# A minibinder against a bacterial nucleotidyltransferase domain-containing protein

The binder covers a hydrophobic patch on one helix of this bacterial nucleotidyltransferase domain-containing protein, together with a neighbouring strand and loops rich in acidic residues. It meets this surface mainly through its first and third helices.

Target sequence: MIRYKMIPEDIHKKIAFLAGILSKDPNIIFSYLFGGLLKDNPNPLSDVDVAVYVKNVKKMDYLQLFGDIANVLGTDEIDMVILNTAQLSLAGRILQARKVLVDKDPFLRHKYESTVLREFFDFKIKERDILKRRYGIG

Starting binder: MTEADIERRFRMIQKKFRLSPEAREALLAKMAQAKNFDEINAVLMAKFIELQAEHRRAKRRALGLPPDDDQ

Predicted complex (target, then binder):
Amino acid sequence: MIRYKMIPEDIHKKIAFLAGILSKDPNIIFSYLFGGLLKDNPNPLSDVDVAVYVKNVKKMDYLQLFGDIANVLGTDEIDMVILNTAQLSLAGRILQARKVLVDKDPFLRHKYESTVLREFFDFKIKERDILKRRYGIG
Amino acid sequence: MTEADIERRFRMIQKKFRLSPEAREALLAKMAQAKNFDEINAVLMAKFIELQAEHRRAKRRALGLPPDDDQ
């Protein structure tokens, strides 16, 4: 039995309230909800998966922000991703299935999404080519 | 950054990730090498991010999904 607590049943109301809190943080430019809670039938043990894109990564206090989010949500079953420094594979996967929580700069967000998705698909093509050479497929 | 802030952050990591005694001692040892509270916080931030990535990979494995780093 996993010792982690189930997420609160009112988690979606708390996520809406969280969006308001994140909007007030001057370092956060945009933010997403992603992962299991977006599925039609979420697992009750699902983490609350939150991604943030910040103005200044070096001024970001990750642990303080995590604690603030956990307080708002009433759970520490949270996965918080800093989009500015996320690995391409993770960022690309997030962008394929996410909900926008905060968007203070739609132009910057669109440019970010376009850049990441282009690089992500380029990576997937190169990965497939390596597999073809290694296994003689195609 | 105060001593109380550092203690709270260490407790957050210990509680969330259920550190083994060995992992707990290793983290404490690395914190002891730091010269000030800001450096200790940097150690804690780096460890938290590392543990969260490991947690994400473990969760994907439990669900039968491929690892992130092979996409």

All structures and binding outcomes here come from computation, not experiment. Each variant is built on and compared with the parent sequence, the best design up to that point.

1. The pair p.Lys16Tyr and p.Asp70Asn is expected to reduce affinity sharply. In the parent sequence, Lys16 on helix 1 lies against target Phe66 and hydrogen-bonds to the backbone of target Asp76 and Ile78, while Asp70 in the tail makes no lasting contact. The variant has no reliable bound arrangement, so blaming the lost lysine is an inference.

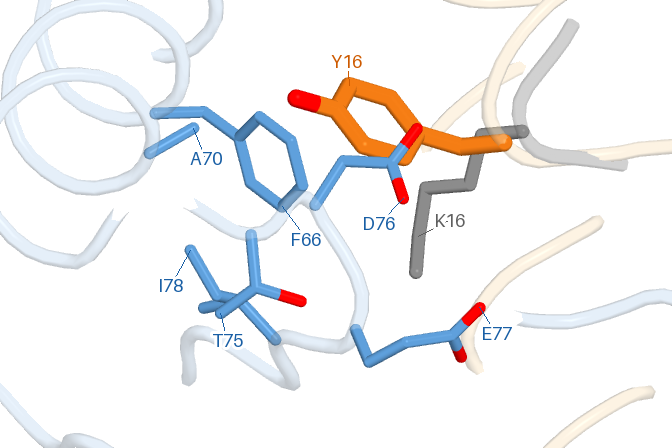
The p.Lys16Tyr mutation overlaid on the parent pose near target Phe66, Asp76 and Ile78, with the old side chain gray, the new one orange and target residues blue. Dashes in these pictures mark polar contacts in a single prediction; the text follows the consensus of the predictions, so the two can differ.

2. On its own, p.Lys59Leu is predicted to be severely damaging. Binder Lys59, on helix 3, forms a salt bridge with Asp47 in a target loop. Leucine cannot pair with a carboxylate, which may be why the variant cannot be placed with confidence.

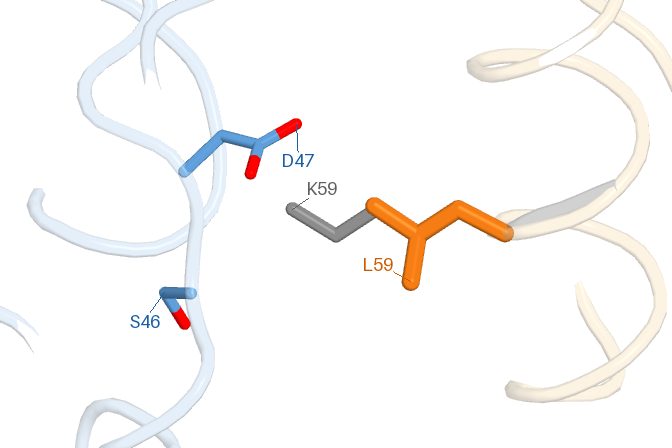
The p.Lys59Leu mutation overlaid on the parent pose beside target Ser46 and Asp47.

3. Combining p.Lys16Phe and p.Phe48His gives a far poorer predicted binder. Phe48 on binder helix 3 normally rests on the hydrophobic patch of target Tyr62, Leu63 and Phe66. Histidine is more polar, and phenylalanine at position 16 cannot donate lysine's hydrogen bonds. Either could account for the absence of a convincing complex.

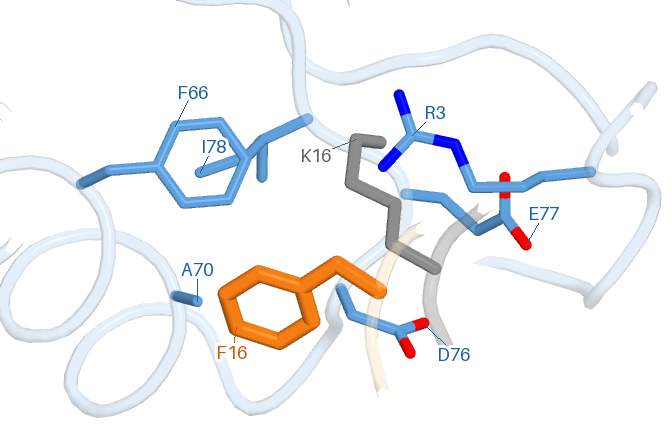
The p.Lys16Phe mutation near target Phe66, Asp76 and Ile78.

4. Together, p.Met1Phe and p.Lys16His are predicted to diminish binding greatly. Binder Met1 only grazes target Asp61, so suspicion falls on position 16, where histidine lacks lysine's reach and dependable charge. The pose is uncertain, however, and the two effects cannot be separated.

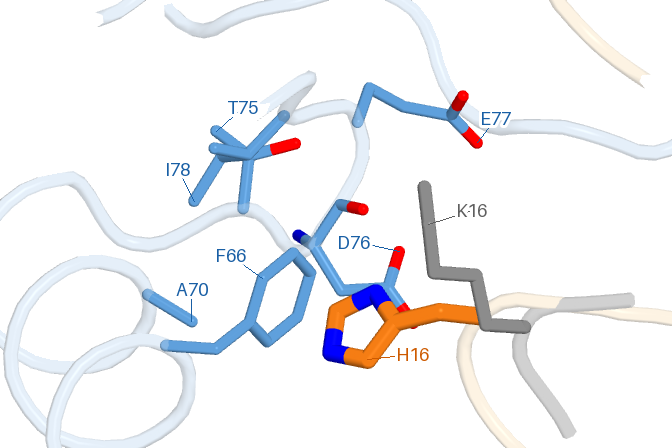
The p.Lys16His mutation overlaid on the parent pose near target Phe66, Asp76 and Ile78.

5. Predicted affinity falls steeply with p.Phe48Asn and p.Arg60Gln. Removing binder Arg60 might ease repulsion from nearby target Arg93, but asparagine offers only a small polar group to the hydrophobic patch. That cost plausibly dominates, although there is no trustworthy pose to inspect.

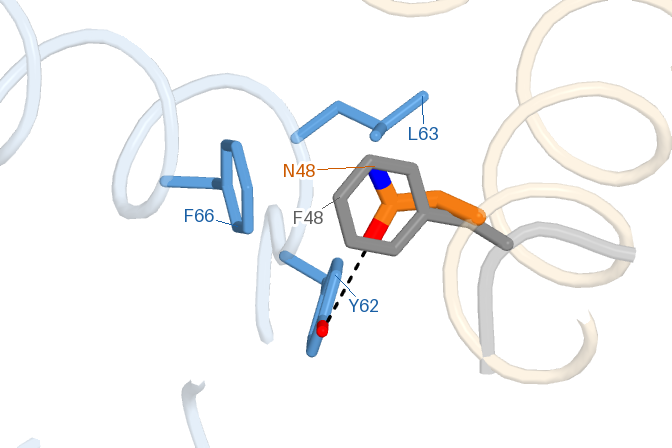
The p.Phe48Asn mutation with target Tyr62, Leu63 and Phe66.

6. The variant carrying p.Arg56Phe and p.Asp68Trp is a poorer predicted binder. In the parent sequence, Arg56 on helix 3 pairs with target Asp79, and Asp68 in the tail pairs with target Arg93. Aromatic rings can sustain neither salt bridge, a possible reason why no clear binding mode emerges.

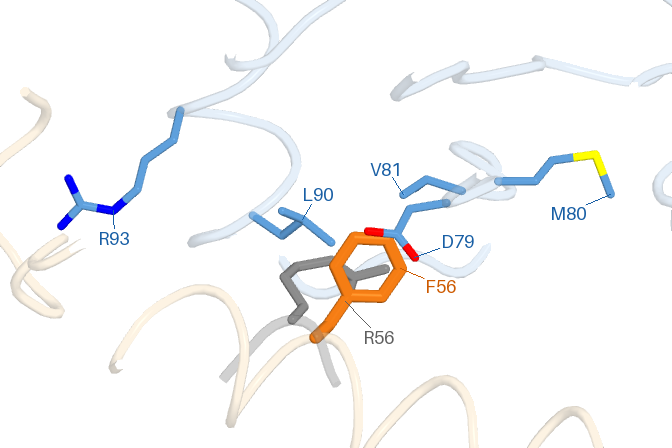
The p.Arg56Phe mutation with target Asp79, Leu90 and Arg93.

7. Introducing p.Asn41Asp with p.Arg60His is expected to reduce affinity. Binder position 41, on helix 3, brushes target Leu63 before and after, while His60 makes no persistent contact where arginine approached target Arg93. The contacts do not explain the decline, though the new carboxylate may be unwelcome near target Asp61.

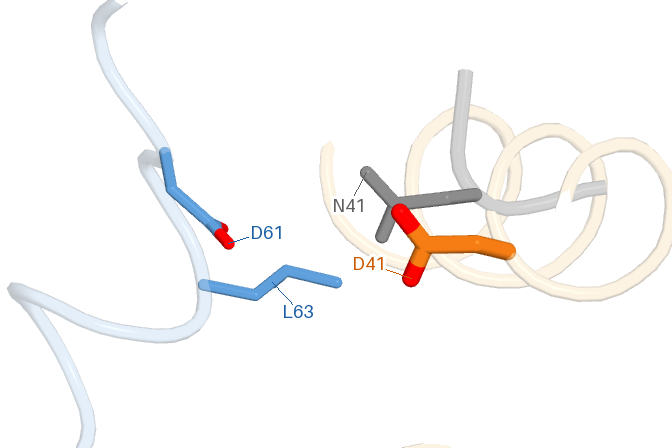
The p.Asn41Asp mutation beside target Asp61 and Leu63.

8. The mutations p.Leu44Met and p.Arg56Tyr are jointly predicted to be very damaging. Binder Leu44, on helix 3, only skims target Leu63, whereas Arg56 holds the salt bridge to target Asp79. Losing that bridge seems the likelier cause, but the variant's placement is too doubtful to tell.

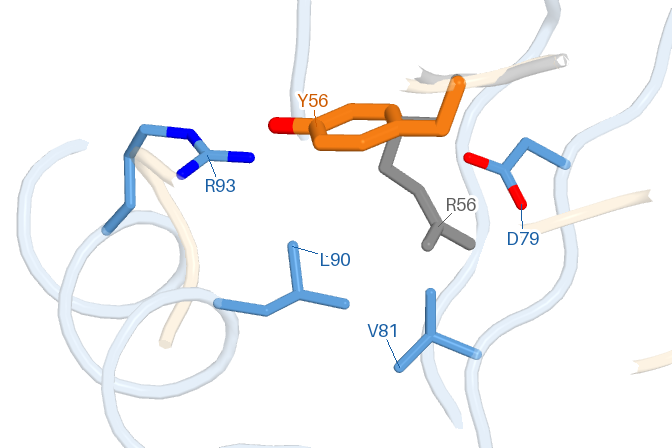
The p.Arg56Tyr mutation overlaid on the parent pose near target Asp79, Val81 and Leu90.

9. Pairing p.Phe48Ala with p.Arg56Tyr yields a much poorer predicted binder. Besides giving up the charge that faces target Asp79, it leaves just a methyl group to cover target Tyr62, Leu63 and Phe66. No dependable complex is modelled, and both losses may contribute.

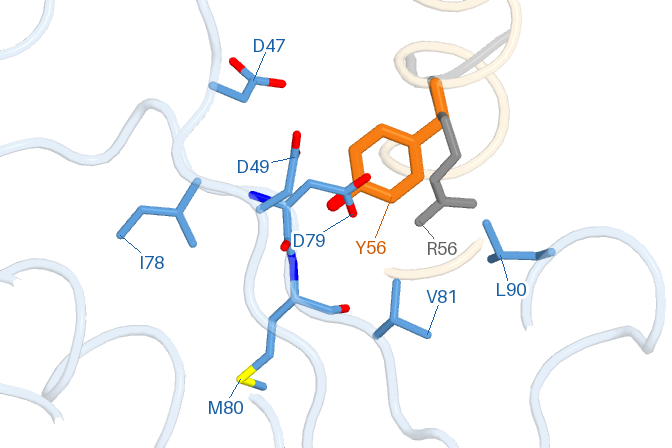
The p.Arg56Tyr mutation overlaid on the parent pose among target Asp47, Asp79 and Leu90.

10. The single mutation p.Arg9Phe is predicted to be tolerated, with binding about unchanged. Arg9 on binder helix 1 forms a salt bridge with target Asp61 and leans on Leu63; phenylalanine instead lies against target Asp61, Leu63 and Gln64. Elsewhere, gains such as a hydrogen bond from binder His55 to target Glu77 appear to offset losses such as the bridge from binder Asp68 to target Arg93. The starting design remains the parent sequence.

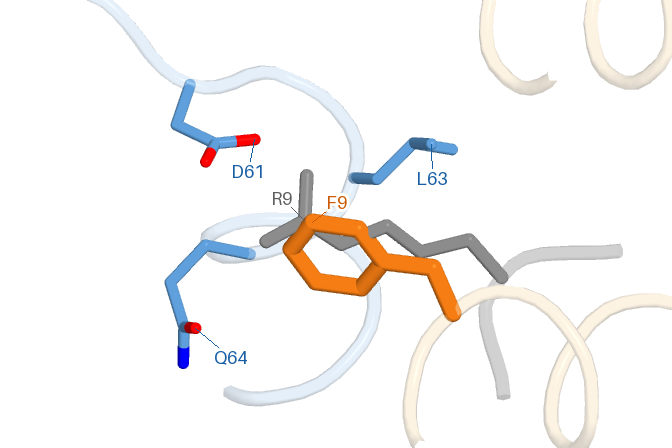
The p.Arg9Phe mutation with target Asp61, Leu63 and Gln64.

11. By itself, p.Phe48Met is expected to enhance affinity greatly. Methionine touches the same target residues as phenylalanine, namely Tyr62, Leu63 and Phe66, but its flexible, nonpolar chain probably fits them better than a rigid ring. Around it, binder Arg9 gains a hydrogen bond to target Gln64, binder Ile13 meets target Leu63, and binder Lys59 adds a salt bridge to target Asp49, although binder Gln52 loses its packing against target Asp79. This variant becomes the parent sequence.

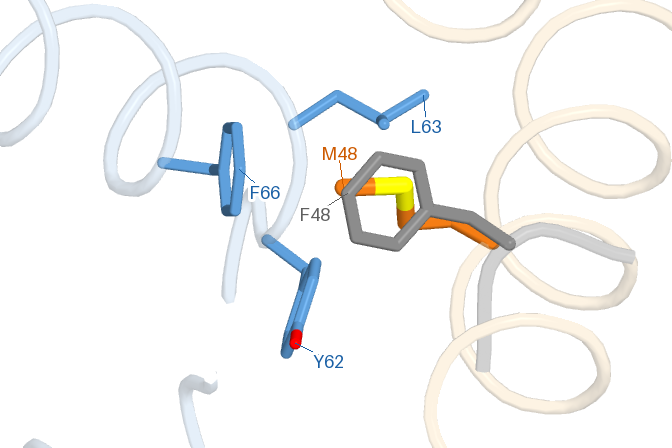
The p.Phe48Met mutation with target Tyr62, Leu63 and Phe66.

12. With p.Gln52Ile, binding is predicted to diminish sharply. Gln52 on binder helix 3 hydrogen-bonds to target Tyr62 and the backbone of target Ile78. Isoleucine's branched, nonpolar side chain can do neither, which may explain why the variant finds no settled pose.

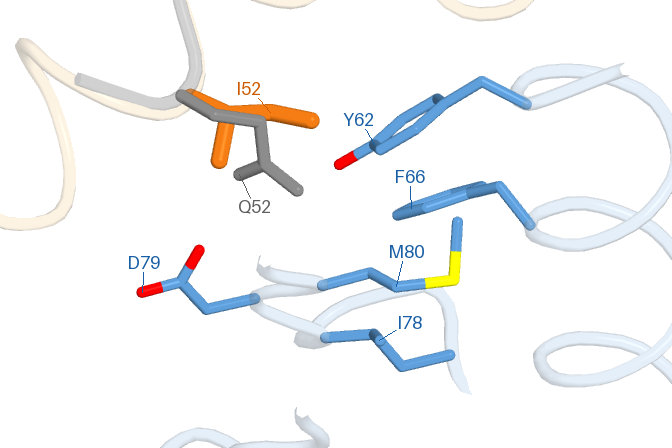
The p.Gln52Ile mutation overlaid on the parent pose near target Tyr62, Ile78 and Asp79.

13. The pair p.Met45Ala and p.His55Arg is predicted to boost binding. On binder helix 3, Ala45 keeps methionine's contact with target Leu63 but gives up Tyr62. Arg55 forms a salt bridge with target Glu77, whereas histidine scarcely reached target Asp47. Binder Asn41 also gains a hydrogen bond to target Asp61, while the bridge from binder Lys59 to target Asp49 is among the losses. The new charge pair is an attractive explanation, but neither mutation is tested alone. Both are carried forward.

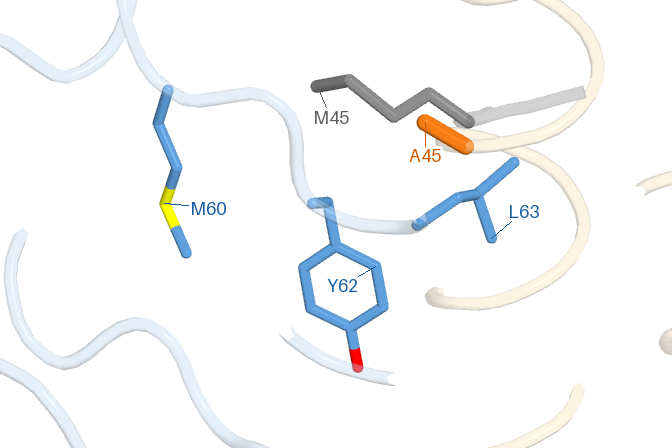
The p.Met45Ala mutation with target Met60, Tyr62 and Leu63.

14. Together, p.Ala34Gly and p.Lys35Arg leave predicted affinity essentially unchanged. Both sit in a binder loop that stays clear of the target before and after. The hydrogen bond from binder Asn41 to target Asp61 disappears at no evident cost, and the parent sequence is retained.

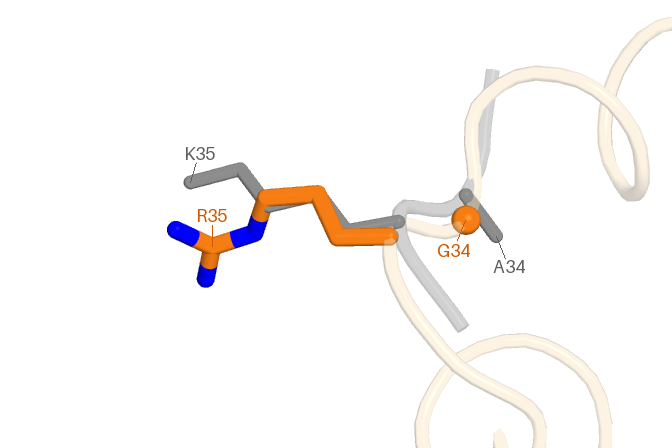
The p.Ala34Gly and p.Lys35Arg mutations, with no target residue near enough to draw.

15. Combining p.Ile13Val and p.Leu28Arg gives a better predicted binder. Position 13 on binder helix 1 only grazes target Leu63 with either side chain, and position 28 on helix 2 has no stable target contact. Binder Met12 even loses its packing against target Leu63, so the contacts leave this gain unexplained. Both mutations enter the parent sequence.

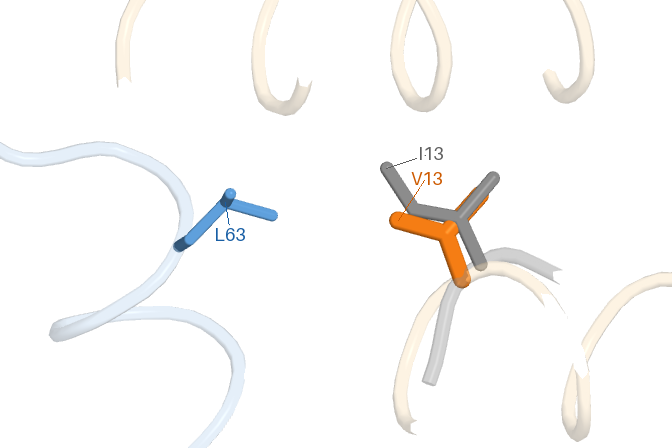
The p.Ile13Val mutation beside target Leu63.

16. Made alone, p.Arg56Tyr is expected to reduce affinity severely. Binder Arg56 lies against target Asp79 and Leu90 and forms a salt bridge with the aspartate; tyrosine keeps only the leucine contact. Binder Lys59 now pairs with target Asp79 and binder Gln52 bonds to the backbone of target Met80, apparently without making up the loss. This suggests that arginine's charge and reach matter here, in line with the earlier variants at this position. The mutation is not kept.

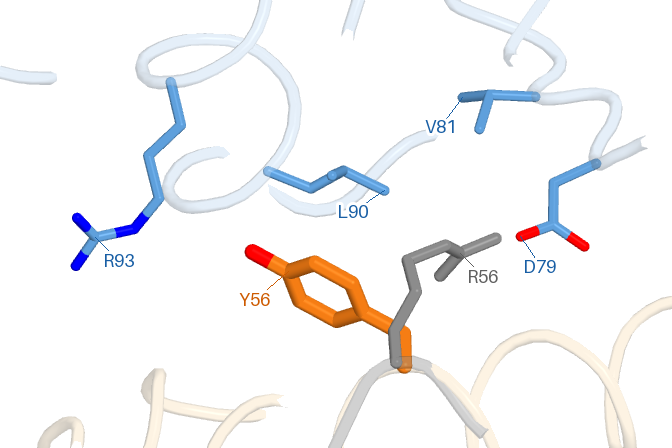
The p.Arg56Tyr mutation with target Asp79, Val81, Leu90 and Arg93.

The best design is variant 15, which carries p.Ile13Val, p.Leu28Arg, p.Met45Ala, p.Phe48Met and p.His55Arg. It is a far better predicted binder than the start, and its interface is modelled with confidence.

Final binder: MTEADIERRFRMVQKKFRLSPEAREALRAKMAQAKNFDEINAVLAAKMIELQAERRRAKRRALGLPPDDDQ

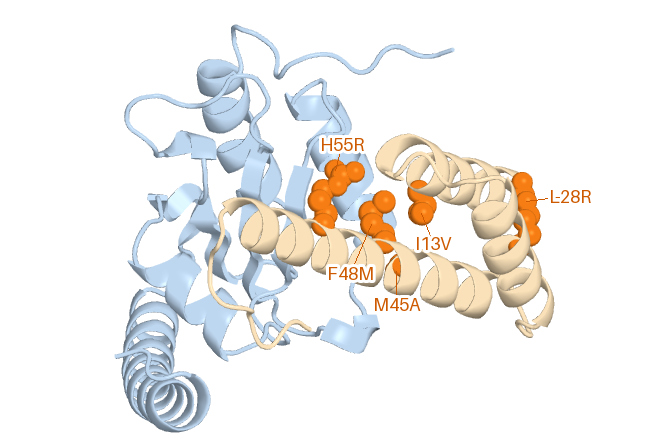
The whole final complex, with the target pale blue, the binder pale orange and side chains that differ from the start as orange spheres.

Against this target, the predictions favor a pliable hydrophobic centre surrounded by long, positively charged side chains. Methionine is the best residue tried at binder position 48, covering target Tyr62, Leu63 and Phe66 alongside binder Met12, Ala45 and Ile49. Small or polar replacements there fare badly, though only in company with other mutations.

Along the acidic edge, the predictions favor binder Arg56 opposite target Asp79 and binder Lys59 opposite target Asp47, each supported by a single mutation, as is the preference for polar Gln52 over isoleucine. Binder Arg55, facing target Glu77, is predicted to be advantageous together with Ala45. Binder Lys16 also looks worth keeping for its hydrogen bonds to the target backbone, although that evidence comes from paired mutations. Binder position 9 accepts phenylalanine, and the loop at positions 34 and 35 tolerates the changes tried. The clearest thing to avoid, for predicted affinity, is trading the polar or charged side chains at binder positions 52, 56 and 59 for aliphatic or aromatic ones.